# Designing a minibinder against a hemerythrin-like protein

The target was a hemerythrin-like domain-containing protein from Betaproteobacteria. Its site was a mostly helical surface where hydrophobic and charged side chains lay close together.

Target sequence: MNTVEWSESLLLDFPPMDEVHHTFVDLLALAQTAPDETLPQAWSAVIDHTVRHFGSEDEWMKRTRFAAADNHIMQHKVVLNVMREGLALARAGNMAAVREMAGELAAWFAKHTQTLDAALALHMRSVQSEVPVRRTHRTSAHPASAP

Starting minibinder, 67 residues: SERERAAERAVFRYRLRKLFARMQWEENQNGGTFEPDGRRLDAAEFERYLAELKAENEREVERELAQ

Modelled complex:
């Protein structure tokens, strides 16, 4: 089985993505070592995080009009669907199916981060560096910016 | 049953491996991804890999159901 462990070699130099990737790896590793009686719950936790993880990345791609967004978002949908199939199998008593999914997902994640996510991270860093020039000075016309 | 669950697991494993392999293959072919100095499978190599996955799955399912 392909095991997963966080390492700095997974960093893509975009902290919002690196943070969700770190949590994903930690949750997946916990699921890979979970006993049968707690495996469905551990897998559900990976799914819940992955919904938020992929949702954030999909939002970034759409908002910034990332050119390679469509294929990337499609892969996210496909992966989530098969993760949910694994959960259903575990709830029906087939824990080995989820263990197969956890191993395959770990291998996929390693490749996905080095390819699609690396491209997205580079894109997001370049979009951030294009912050509008602030020669507007903050005019005092703005009331307190509290709200 | 245990035998049916084992066969179901084997089919699920095959679907996962095929699915992820296809996604990786298409990713490498379509561009737009960062891939430093890696080698890609050509089409014949990828078709061979898929054929081996299918044959492995067929043998595994037969073993799980042959009781």

All structures and outcomes here were computed, with binding effects predicted by scoring modelled interfaces rather than measured.

The binder's first helix lay along the site, with F12, L16, L19, F20 and M23 facing a largely nonpolar strip that included target V78, V82, L89, M101 and W108. Each candidate was built from the best design so far, the current lead, and compared with it. Substitutions always refer to the binder.

## R15->L and F34->M

R15 formed a salt bridge with target E85, while loop residue F34 had no steady contact. This candidate scored far below the starting design and had no reliable pose. Leucine cannot pair with a carboxylate, so losing the bridge may have contributed.

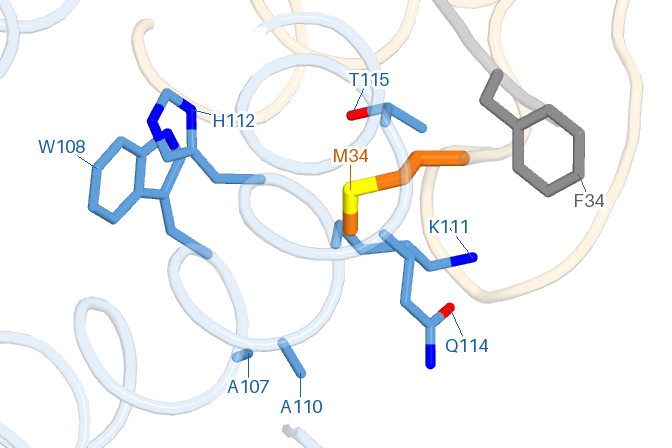
F34->M overlaid on the earlier pose near target W108, K111 and T115, with the old side chain gray, the new one orange and target residues blue. The close-ups each come from a single predicted structure, whose polar contacts are dashed; the description keeps to bonds found in a majority of the models.

## F20->M and E27->D

F20 rested on target E104 and W108; E27 hydrogen-bonded to target T115 and touched L116. The calculation disfavored the pair, and the binder's placement became uncertain. Flexible methionine may have replaced the flat ring poorly, although the shorter acid could also have mattered.

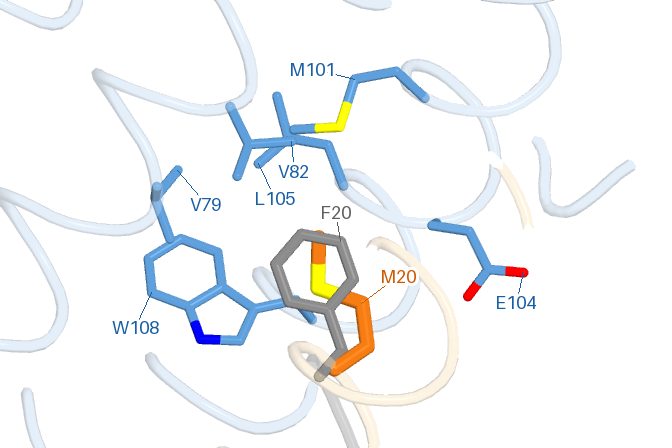
F20->M beside target M101, E104 and W108.

## R13->L, F20->E, M23->F and F34->V

R13 paired with target E100, F20 met target E104 and W108, and M23 lay against target Q75 and V78. F34 had no lasting partner. The candidate was strongly disfavored, with no dependable pose. It removed a positive charge and added a negative one near two target glutamates, a plausible source of repulsion.

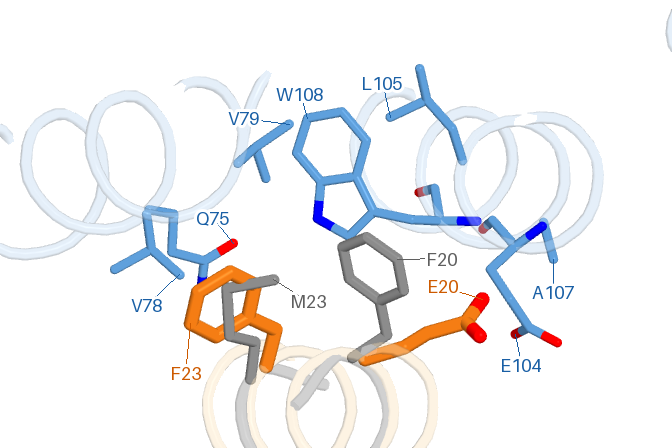
M23->F and F20->E overlaid on the earlier pose near target V78, E104 and W108.

## E8->P, F20->L, M23->L and T33->V

E8 touched target L89 and hydrogen-bonded to N94. F20 and M23 covered target W108 and V78 respectively, while T33 made no steady contact. The result fell far below the current lead, and no pose could be trusted. Proline may have disrupted the helix, and leucine may have covered too little surface at position 20.

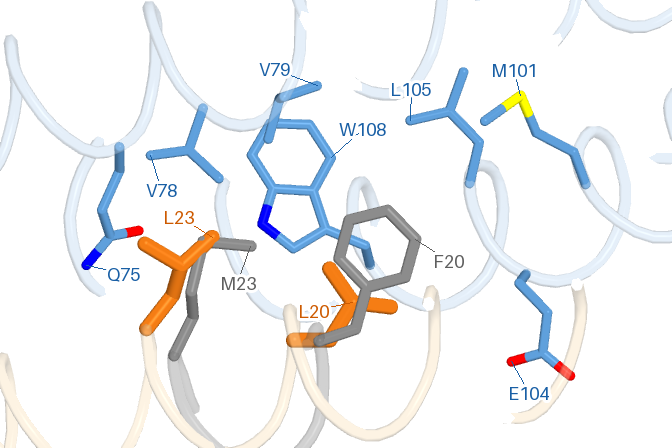
M23->L and F20->L near target Q75, V78 and W108.

## R5->Q and E27->Y

R5 leaned on target N94 and made a backbone hydrogen bond with it; E27 reached target T115 and L116. This pair scored below the current lead and left the pose unresolved. Tyrosine may have been too bulky, but its effect was not isolated.

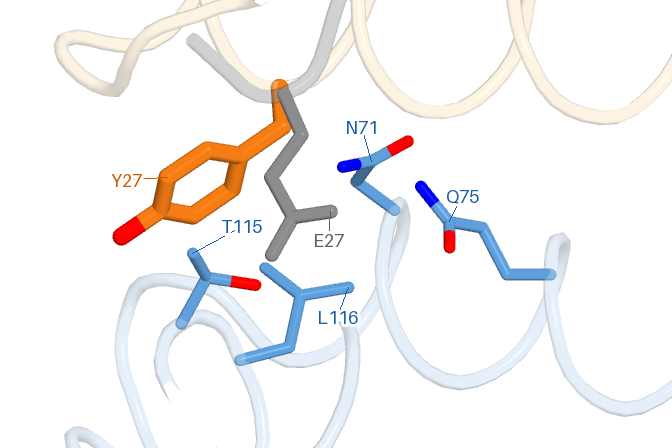
E27->Y near target Q75, T115 and L116.

## R15->K, M23->F and N28->Q

R15 bridged to target E85, M23 contacted target Q75 and V78, and N28 had no regular partner. The calculation favored this candidate, which became the current lead.

K15 preserved the bridge, F23 additionally reached target M74, and Q28 remained unengaged. Binder E27 gained a hydrogen bond to target Q75 but stopped packing against T115. The broader ring at position 23 probably helped. It had also appeared in a strongly disfavored candidate, a reminder that grouped substitutions can mask one another.

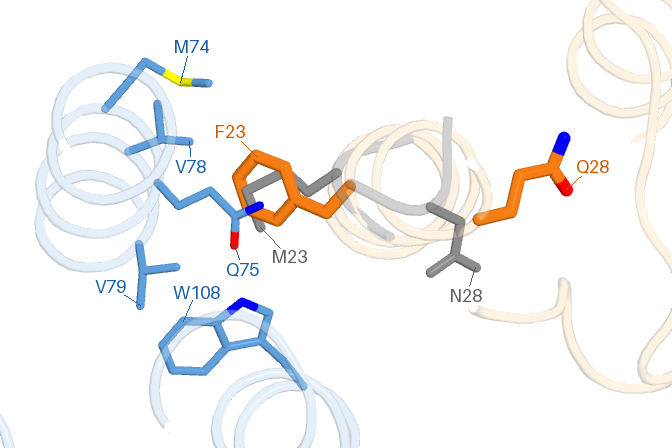
M23->F and N28->Q with target M74, Q75 and V78.

## E8->V and E26->M

E8 engaged target L89 and N94, whereas E26 only grazed target N71. The candidate scored below the current lead. V8 hardly reached either partner and M26 stayed marginal, though binder R9 picked up target A97. Valine likely lacked glutamate's reach, and its side chain cannot hydrogen-bond.

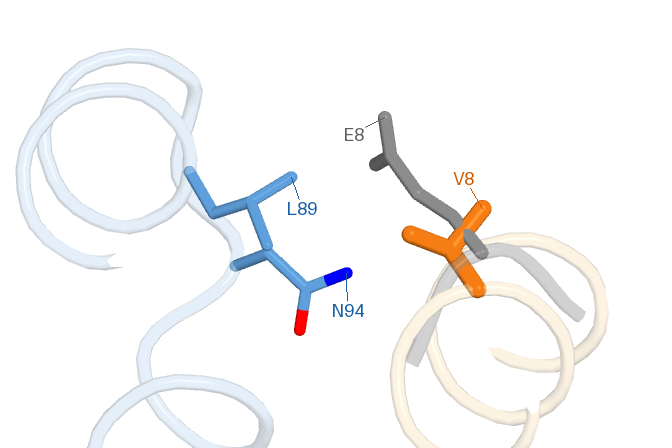
E8->V beside target L89 and N94.

## L16->Y, L19->V, F20->L and F23->L

These four residues formed much of the hydrophobic core, together covering target M74, V78, V82, M101 and W108. The calculation disfavored the set by a wide margin and gave no reliable placement. Enlarging one side chain while shrinking three probably spoiled the fit, even though the surface remained largely nonpolar.

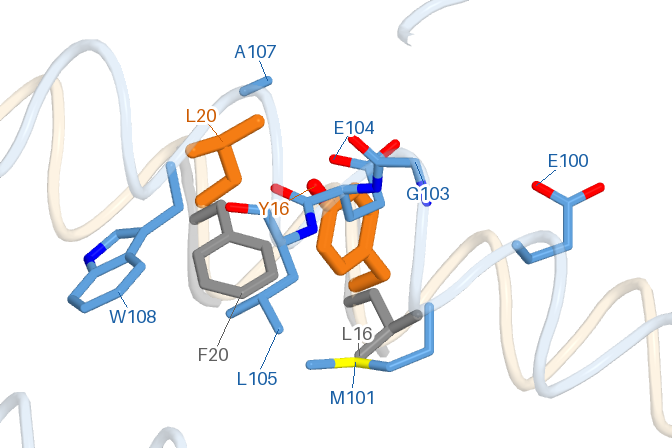
L16->Y and F20->L overlaid on the earlier pose near target M101, E104 and W108.

## R5->L, G32->Y and R48->A

R5 contacted target N94. Neither G32, in the loop, nor R48, in the second helix, touched the target steadily. Scoring above the current lead, this candidate replaced it.

L5 kept the backbone hydrogen bond, which needs no particular side chain, and A48 stayed out of contact. Y32 settled against target T115 and L116 and hydrogen-bonded to the T115 backbone. This added patch plausibly outweighed the packing lost between binder L19 and target V82, and between binder F23 and target M74.

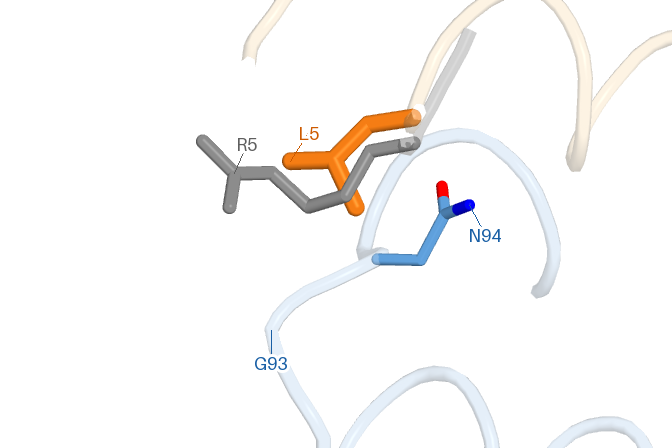
R5->L beside target G93 and N94.

## E8->I, K15->I, Y32->L and T33->E

E8 bonded to target N94, K15 to target E85 and Y32 to target T115, while T33 had acquired a backbone hydrogen bond with target K111. The candidate landed far below the current lead, without a credible pose. Removing three polar side-chain groups at once may have cost the interactions that oriented the binder.

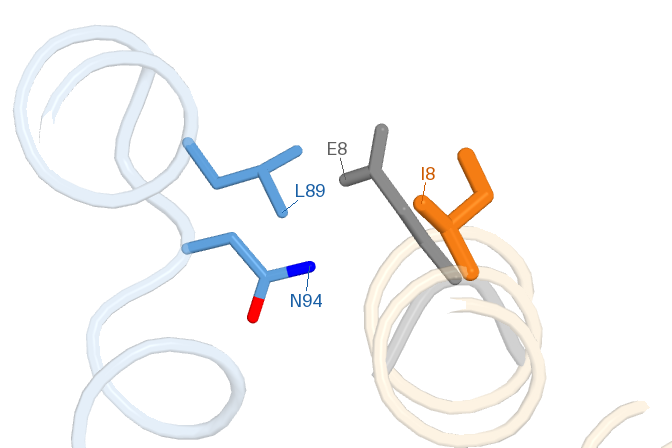
E8->I overlaid on the earlier pose near target L89 and N94.

## Q24->D, E27->D, D37->F and R39->K

Q24 only brushed target K111, and E27 lay against target L116. Loop residues D37 and R39 had no steady partners. This set was favored and carried forward.

D24 formed a salt bridge with target K111, and D27 hydrogen-bonded to target Q75; F37 and K39 remained unengaged. Binder F20 gained target V79 and binder F34 gained target T115, while T33 lost its hydrogen bond. The new charge pair was a likely contributor. E27->D had earlier been disfavored alongside F20->M, so its value may depend on its neighbors.

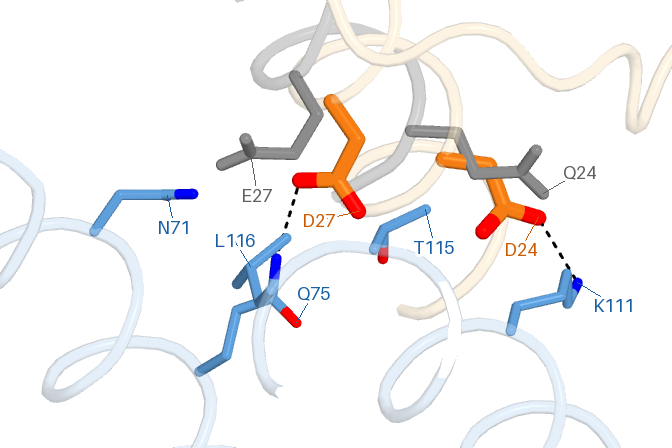
E27->D and Q24->D near target Q75, K111 and L116.

## A7->V and L19->I

A7 made no steady contact, and L19 sat against target V78. The pair scored above the current lead and took its place. V7 stayed unengaged and I19 still met target V78, so the contacts did not explain the gain.

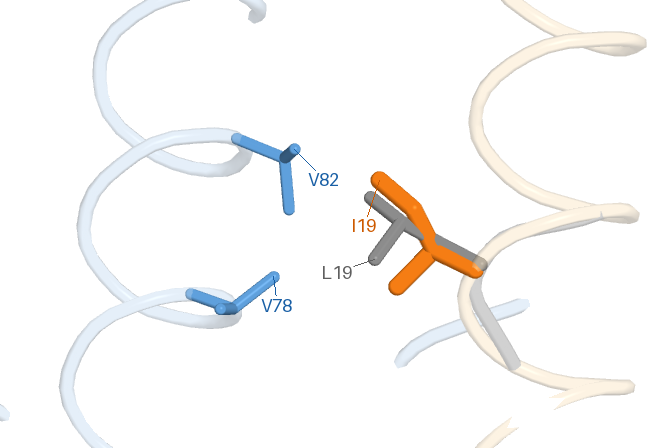
L19->I beside target V78 and V82.

## R9->W, I19->L and E26->T

R9 lay across target A96 and A97 and bridged to E100. I19 met target V78, while E26 skimmed target N71 and M74. The calculation strongly disfavored this candidate, whose pose was uncertain. Since earlier leads had accommodated L19, replacing the charged arginine with bulky tryptophan seemed the likelier cause.

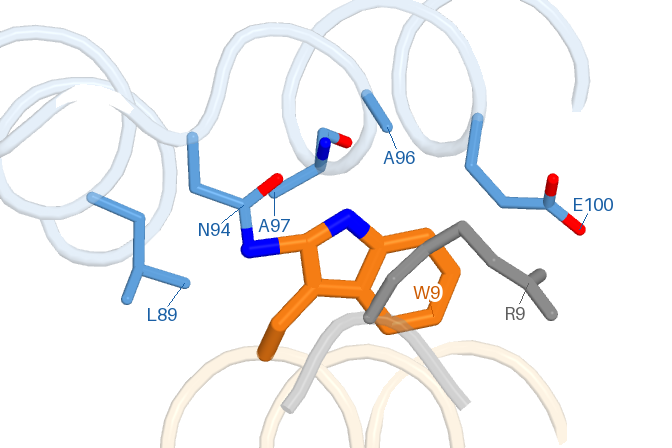
R9->W near target A96, A97 and E100.

## F23->H and D27->E

By now F23 spanned target M74, Q75, V78 and W108, and D27 bonded to target Q75. The candidate scored below the current lead. H23 retained only target Q75 and V78, while E27 kept the hydrogen bond and added target L116. The smaller, more polar ring therefore looked the more probable liability.

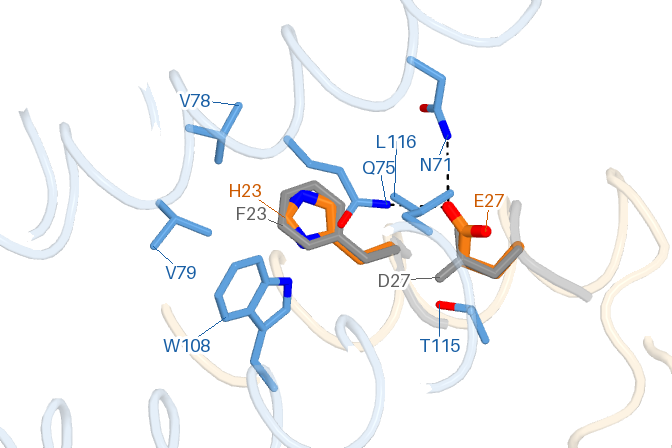
F23->H and D27->E near target Q75, V78, W108 and L116.

## L5->R, L16->V, I19->A and Y32->G

L5 touched target N94, L16 reached target V82, E100, M101 and E104, and I19 met target V78. Y32 covered target T115 and L116. These substitutions were disfavored.

R5 behaved like L5, but V16 lost target E100 and M101, A19 scarcely reached target V78, and G32 lost contact altogether. Neighboring residues traded some contacts, apparently without making up for three smaller side chains.

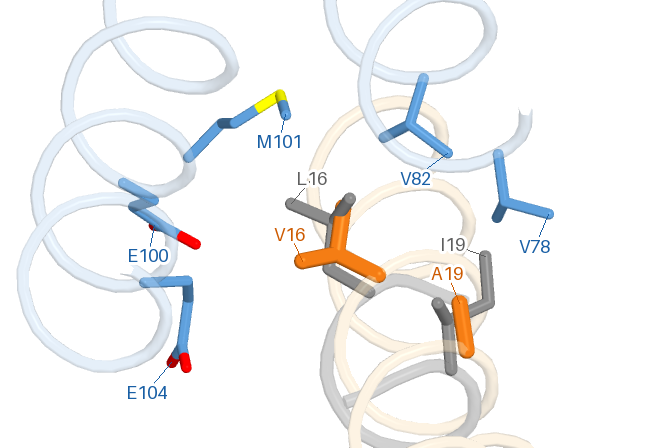
L16->V and I19->A near target V78, V82 and M101.

## L5->F, E8->F and R9->N

L5 and E8 both hydrogen-bonded to target N94, and R9 paired with target E100. This candidate scored far below the current lead.

F5 touched target G93 and N94 without the backbone bond, and F8 made only glancing contact. N9 bonded to target N94 but lost the salt bridge and its packing. Binder F12 and F20 also lost contacts, suggesting that the disturbance spread along the helix.

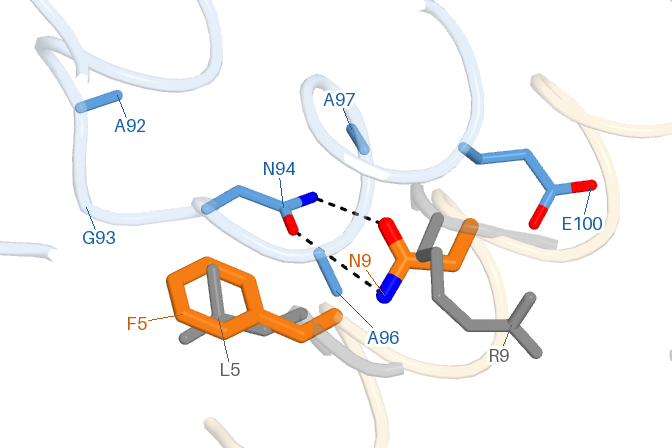
R9->N and L5->F near target G93, N94 and E100.

## What the predictions favor at this site

The best design was the candidate that introduced A7->V and L19->I. It scored far above the start and had a confidently predicted interface.

Final sequence: SERELAVERAVFRYKLRKIFARFDWEDQQNGYTFEPFGKRLDAAEFEAYLAELKAENEREVERELAQ

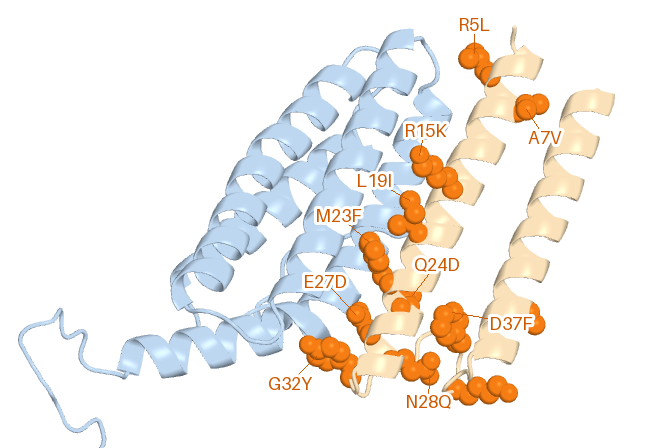
The final complex, with the target pale blue, the binder pale orange and side chains that differ from the start shown as orange spheres.

The predictions favor a well-filled hydrophobic core. Binder F12 covered target G86, L89 and A97, while L16 met target V82 and M101, and I19 met target V78. Phenylalanines at binder positions 20 and 23 both reached target W108, and Y32 extended the interface to target T115 and L116.

Around that core, the calculation prefers complementary polar groups: binder R9 and R13 for target E100, a positive residue at 15 for target E85, and an acid at 24 for target K111. Binder E8 and D27 supplied hydrogen bonds to target N94 and Q75, respectively. Position 5 accepted either leucine or arginine.

The modelled results argue against shrinking the core, replacing either of its rings at 20 and 23, or exchanging the polar partners at 8, 9 and 15 for hydrophobic ones. Because every candidate combined substitutions, these preferences remain inferences about predicted binding.